Scientist: The target is an Mce-associated membrane protein: MRRGQLVTRVGLAVAALFCGAGAWTYADARTDDGLAHSRERDAVLDAGRHSLAVLTSLDASTRESAAKSVRAWRDTATGPLRTELARTESEAGASARGTVTEAAVTALDTRAGTAKLIATVRVEVTPEGAKARTTDRKRLEAVLSRTVDGTWKVRALSAVPVADQADEPEDAGDPEGEEKR

The starting design is a 73-residue minibinder: QSPSDDLLFRFILLQFSENISPEDRERALEEFRRQKPRPGRPFEFYFNGKDGNRYRLIFEIDDNHYWWELRRR

In silico complex, binder last:
Amino acid sequence: MRRGQLVTRVGLAVAALFCGAGAWTYADARTDDGLAHSRERDAVLDAGRHSLAVLTSLDASTRESAAKSVRAWRDTATGPLRTELARTESEAGASARGTVTEAAVTALDTRAGTAKLIATVRVEVTPEGAKARTTDRKRLEAVLSRTVDGTWKVRALSAVPVADQADEPEDAGDPEGEEKR
Amino acid sequence: QSPSDDLLFRFILLQFSENISPEDRERALEEFRRQKPRPGRPFEFYFNGKDGNRYRLIFEIDDNHYWWELRRR
Repeated sequence: MRRGQLVTRVGLAVAALFCGAGAWTYADARTDDGLAHSRERDAVLDAGRHSLAVLTSLDASTRESAAKSVRAWRDTATGPLRTELARTESEAGASARGTVTEAAVTALDTRAGTAKLIATVRVEVTPEGAKARTTDRKRLEAVLSRTVDGTWKVRALSAVPVADQADEPEDAGDPEGEEKR
Repeated sequence: QSPSDDLLFRFILLQFSENISPEDRERALEEFRRQKPRPGRPFEFYFNGKDGNRYRLIFEIDDNHYWWELRRR
């Protein structure tokens, strides 16, 4: 039974050579562009994690805390998402707390100032007047834009949908539906 | 339906803002108010997404759980 540990030593030697040669070559080729791209990807990741935690959290234990949450949502958003958040009214009610457990930048266009990030968020919901009861995981994709002051904000959220294989393919419906107007 | 449910449902819809059009979002809110989800009475809402796919939004309350999910048909 050959053990994988013998590959470890060869792997370390290859990695050392690869890193040394690669670092020299890469440093010459993109001292400016590569570092700027890496720094901007880190900025997107940091902003995205913060923004998703805010956008998946709602402290509605009081009307004042709910208003603060809604304002925080708007402050992390831009473009279409920010427009949708205008005029959201605040009231006390059930709360939610989102925690970003994993996140990765999946696209970054530093020239256009756009990015995509995918994340897993754990959401706990606290019904009004009760203790936190539920844990639910969500997989979300965020589209971010860099604003004129250089900060990254969320312009769109989408859920990664689950395939719905258990549906009966119709509403082979029949009744008449009463459409309301 | 209690006043607190509206803000929670708007919060949930925020997570799908790119999946659902503004018109369908308002229909979902109206339907949420009409259905008044509670234990034993889950909410379902069907719509055609911005990408042309058919979706089903599910929101369900169990004894100690709130959960929601977007499913593509």

How does it sit on the target?

Colleague: The structures are computed, and every effect on binding is likewise a prediction rather than a measurement. The binder's first helix lays L7, L8, F11 and L14 against a largely hydrophobic surface that includes target L58, W73, L85 and A94. Binder residues Q15 to N19 follow target L157 to A159, making backbone hydrogen bonds. The binder's third strand runs past target V123, V125 and K138 toward V162 and D164.

Scientist: Binder Q15 rests on target L140 and shares a backbone hydrogen bond with A159, while binder S17 hydrogen-bonds to target L157. Do Q15L and S17L together make the binder stick better?

Colleague: No, predicted binding is far worse, so the starting design remains the parent. Binder L15 keeps target L140 but loses the bond to A159. Binder L17 reaches target P80, L81 and A156, but retains only its backbone-to-backbone bond to L157. The added hydrophobic contact probably cannot repay the lost hydrogen bonds, though either mutation could be responsible.

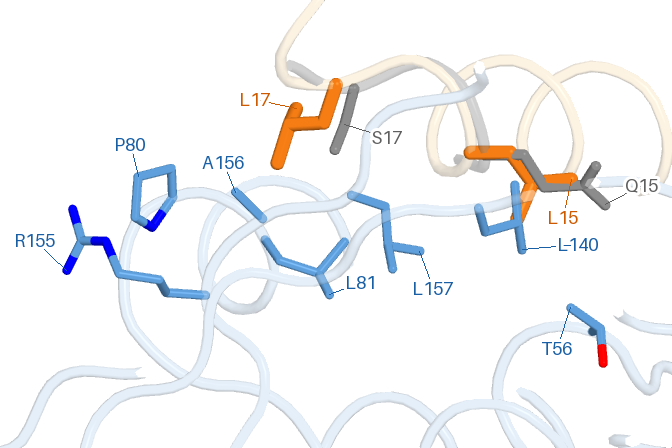
Binder Q15L and S17L near target L81, L140, A156 and L157, with old side chains gray, new ones orange and target residues blue. These views use one predicted model apiece and draw its polar contacts as dashes; a bond that most other predictions lack is treated as absent in the text.

Scientist: Binder L8 touches target A94, and binder E69 touches target V162. Say whether L8I with E69M raises binding.

Colleague: It doesn't; it lowers predicted binding. Both new residues keep those partners, but binder L70 loses target A159, and binder R71 stops packing against target D164. The third strand may settle less well, but the pair leaves the cause open.

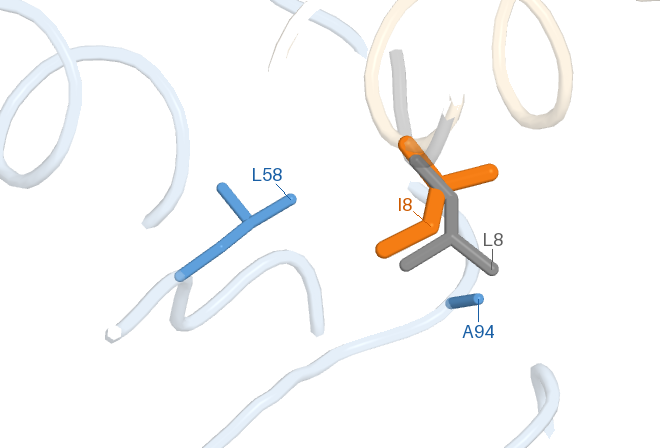
Binder L8I beside target L58 and A94.

Scientist: Binder R10 has no lasting contact with the target. What does R10A do to the strength of the complex?

Colleague: Nothing notable is predicted. Alanine makes no lasting contact either, which suggests the arginine contributes little overall.

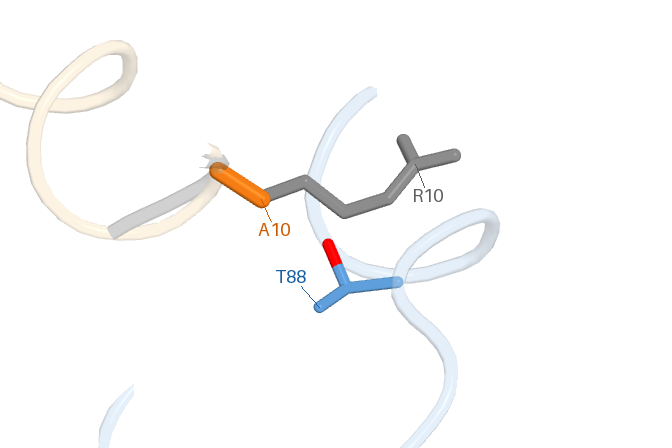
Binder R10A near target T88.

Scientist: Binder Q15 meets target L140 and A159, while binder W68 lies against target V123, V125 and K138. Which direction does affinity move with Q15I and W68D?

Colleague: Sharply downward in the prediction. The binder has no reliable placement, so there are no new contacts to interpret. Replacing a large aromatic ring with a small charged group beside two valines is plausibly costly, but Q15I may contribute too.

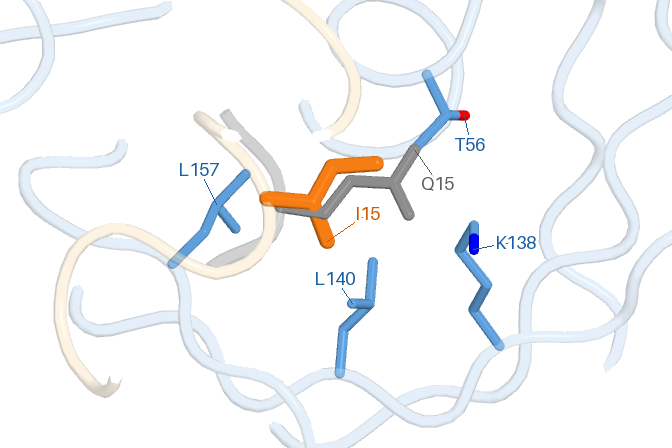
Binder Q15I with target T56, K138, L140 and L157.

Scientist: Binder R73 forms a salt bridge with target D167. Does R73W make the binder stick better?

Colleague: No, modelled binding stays roughly where it was. The tryptophan gives up the bridge and only grazes target D164 and E168. A salt bridge at the chain's end may be too exposed and mobile to matter much.

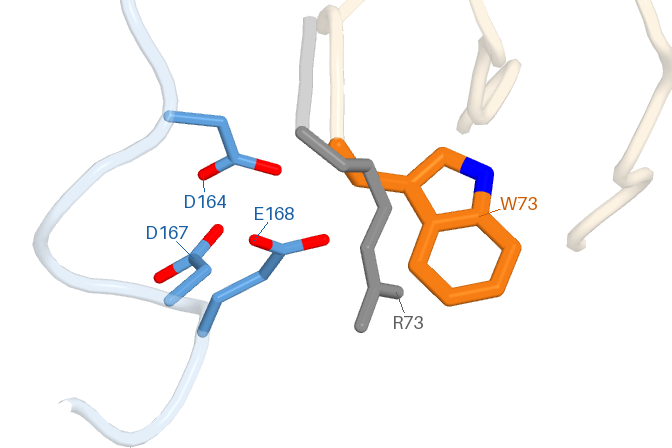
Binder R73W near target D164, D167 and E168.

Scientist: Binder L7 leans on target L58. Say whether L7H raises binding.

Colleague: It doesn't; predicted binding is flat. Histidine keeps target L58, adds G93 and hydrogen-bonds to the A94 backbone. The cost of taking a polar ring out of water may offset those gains.

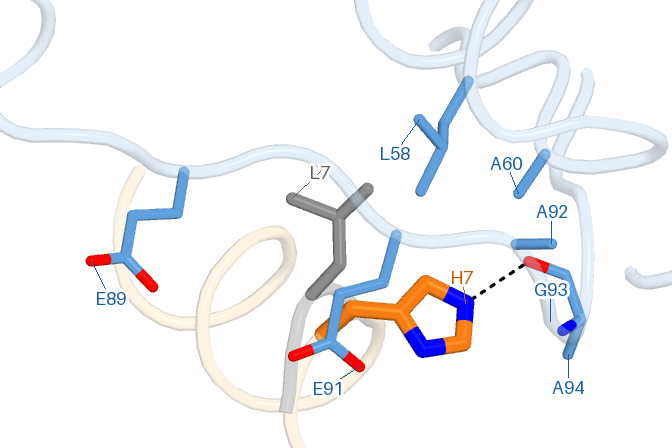
Binder L7H with target L58, G93 and A94.

Scientist: Back to binder R10, which lacks a steady partner. What does R10Q do to the strength of the complex?

Colleague: It is predicted to strengthen it, and this variant becomes the parent. Glutamine just brushes target T88 and E89, which hardly explains the gain. Since alanine makes no difference here, removing the positive charge seems insufficient by itself.

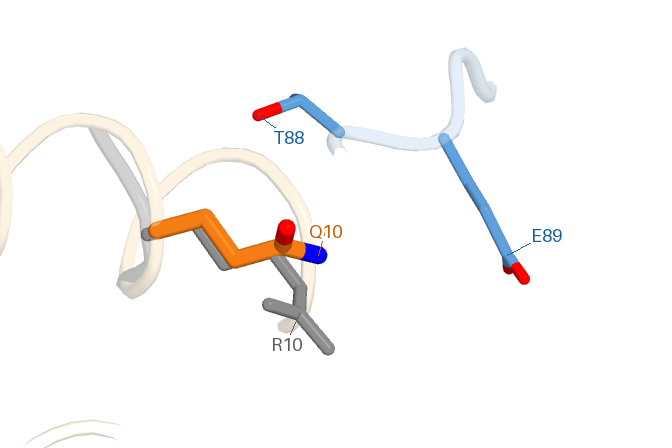
Binder R10Q beside target T88 and E89.

Scientist: In this parent, binder L7 touches target L58 and W73. Binder R72 rests on target P161, with backbone bonds to V162 and D164. Which way does affinity move with L7F and R72E?

Colleague: Nowhere; computed affinity stays put. Binder F7 reaches further, including to target A66, V70 and T88 through E91. Binder E72 loses the backbone bond to target D164, and binder S4 loses a hydrogen bond to target E128. Gains and losses may cancel, or both mutations may matter little.

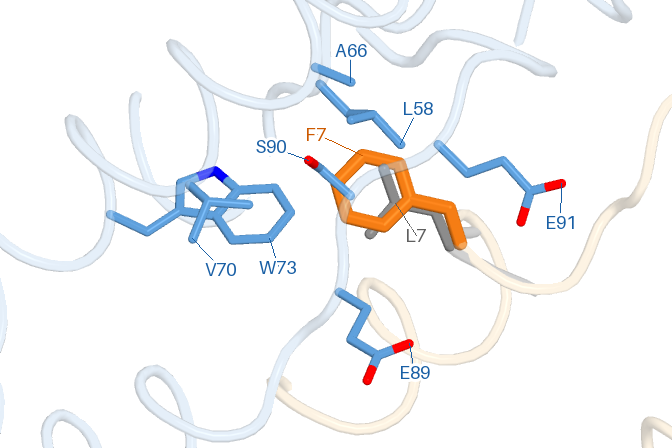
Binder L7F among target L58, A66, V70, W73 and E89 to E91.

Scientist: Binder L8 now only skims target L58, A94 and V125, and binder L14 sits against target W73 and L85. Do L8K and L14I make the binder stick better?

Colleague: No, they make predicted binding much worse. The lysine touches target A94 and the isoleucine keeps both partners, but binder Q15 loses target L140 and binder Y66 loses target P127. A charge in hydrophobic surroundings could be responsible, as could isoleucine's branching close to the helix backbone.

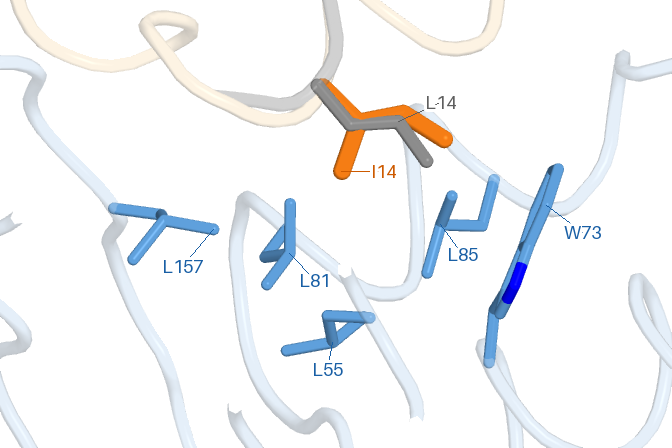
Binder L14I among target L55, W73, L81, L85 and L157.

Scientist: Binder E26, in the second helix, makes a salt bridge with target R87. Say whether E26D raises binding.

Colleague: It doesn't; binding is flat in the prediction. Aspartate keeps the bridge, probably because the flexible arginine can accommodate a shorter partner.

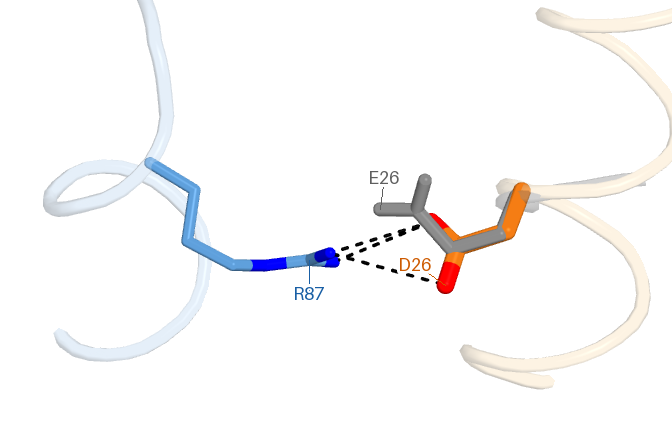
Binder E26D beside target R87.

Scientist: Binder F16 lies on target A159. Binder N19 touches target S158 and hydrogen-bonds to the A159 backbone. What do F16L and N19L do to the strength of the complex?

Colleague: They are predicted to weaken it. Both leucines make only glancing contact, and binder W68 loses target V123 and V125. Leucine's side chain cannot supply the hydrogen bond at position 19, a plausible cost, although F16L may share the blame.

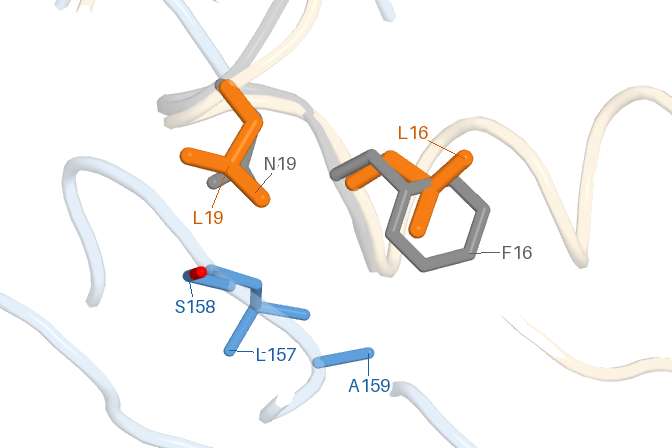
Binder F16L and N19L along target L157, S158 and A159.

Scientist: Binder S4 touches target G93 and hydrogen-bonds to A94 and E128, while binder N19 engages target S158 and A159. Which direction does affinity move with S4G and N19Q?

Colleague: Upward, by the prediction, and both mutations join R10Q in the parent. Binder Q19 preserves the asparagine's contact and hydrogen bond, whereas binder G4 only skims target E91 to A94 and E128. The longer amide may fit more comfortably, or glycine may ease the start of the helix, but the contacts show no clear cause.

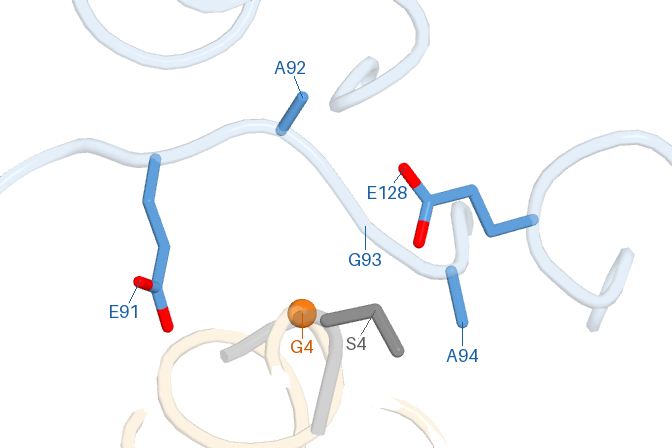
Binder S4G near target E91 to A94 and E128.

Scientist: Binder D6 sits close to the like charge of target E91, and binder F16 rests on target A159. Do D6Y and F16I make the binder stick better?

Colleague: No, they make modelled binding worse. The tyrosine packs against target E91, but the isoleucine makes only faint contact with target L157 to A159. Binder Y66 loses target A94 and P127, and binder W68 loses target V123. That loosening may outweigh any relief of charge repulsion.

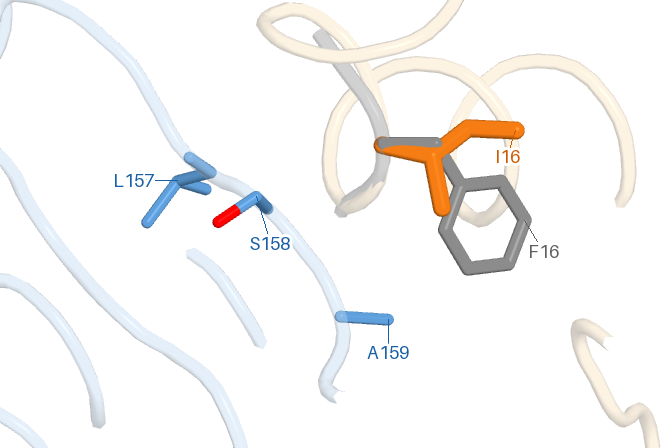
Binder F16I beside target L157, S158 and A159.

Scientist: Binder Q10 brushes target T88 and E89, and binder Q15 still meets target L140 and A159. Say whether Q10S with Q15S raises binding.

Colleague: It doesn't; it lowers predicted binding greatly. Binder S10 has no lasting partner. Binder S15 keeps the backbone bond to target A159 but no longer reaches L140. Glutamine's length may matter at position 15, although this variant also removes the favorable Q10.

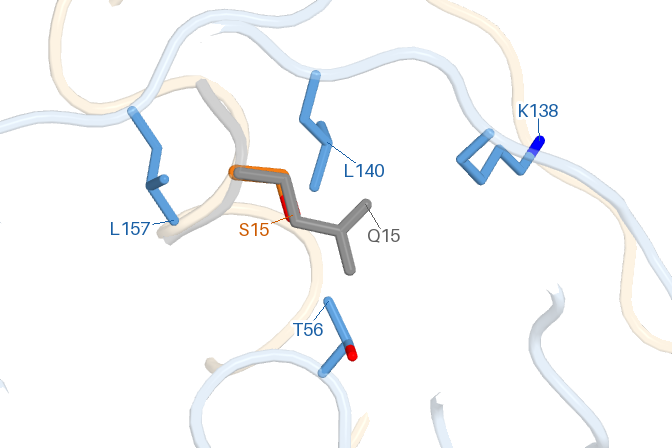
Binder Q15S with target T56, K138, L140 and L157.

Scientist: Binder D6 remains near target E91. Binder E18 touches target A156 and S158, with a backbone bond to L157. What do D6L and E18R do to the strength of the complex?

Colleague: Nothing notable, as computed. The leucine finds no steady partner. Binder R18 keeps the old contacts and adds target V143 and a salt bridge to E141, but it also approaches the positive target K116. Attraction and repulsion may balance.

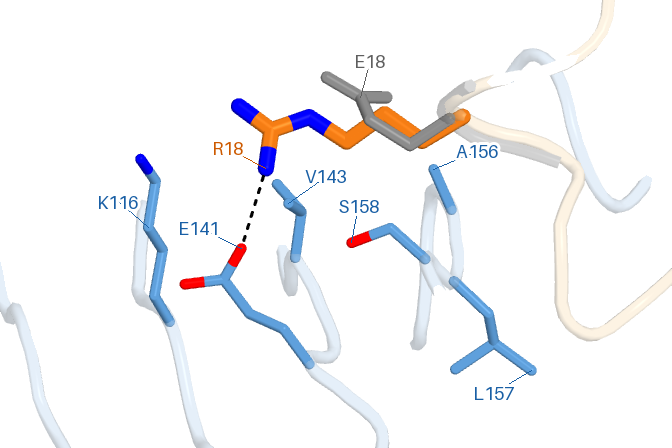
Binder E18R among target K116, E141, V143 and A156 to S158.

Scientist: Binder L8 rests on target A94, and binder F16 on target A159. Which way does affinity move with L8F and F16I?

Colleague: Predicted affinity moves upward, and both mutations are kept. Binder F8 spans target A94 and V125, binder I16 only grazes target L157 and A159, and binder L70 gains target P161. The larger ring plausibly fills hydrophobic space. F16I also appears in a weaker variant, which hints at L8F as the helpful change, but neither is tested alone.

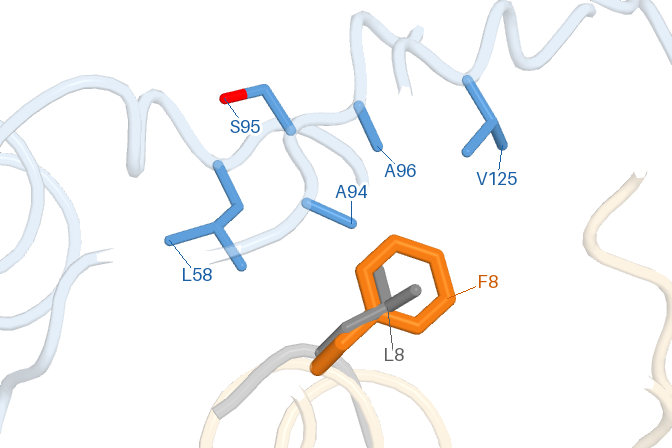
Binder L8F among target L58, A94, A96 and V125.

Scientist: Which design is best overall?

Colleague: The one carrying S4G, L8F, R10Q, F16I and N19Q, which has a confidently modelled interface and is predicted to bind far better than the start: QSPGDDLFFQFILLQISEQISPEDRERALEEFRRQKPRPGRPFEFYFNGKDGNRYRLIFEIDDNHYWWELRRR

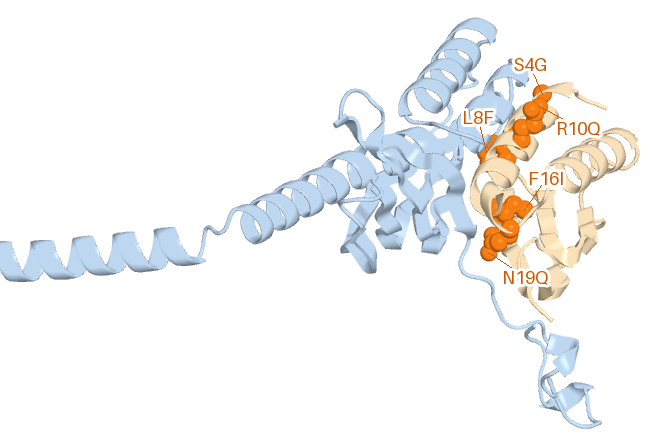
The whole final complex, with the target pale blue, the binder pale orange and side chains that differ from the start as orange spheres.

Scientist: What does this target want from a binder?

Colleague: The predictions favor a hydrophobic face on the first helix, with binder L7, F11 and L14 covering target L58, W73 and L85, and an aromatic F8 reaching target V125. Binder position 7 appears tolerant, and glutamine does better than arginine or alanine at position 10.

They also favor hydrogen bonds to the backbone of target L157 to A159, with glutamine at binder position 15, serine at 17 and an amide at 19. On the third strand, the best design keeps binder Y66 and W68 as aromatics around target V125, while binder L70 and R72 pair with the backbone of target V162.

They argue against replacing binder Q15, since every variant that does so fares far worse, although each carries a second mutation. With the same caveat, they disfavor leucine at binder position 17 or 19 and a charge at 8 or 68. Adjusting salt bridges around the edge brings little predicted change, and extra contacts alone do not ensure a gain.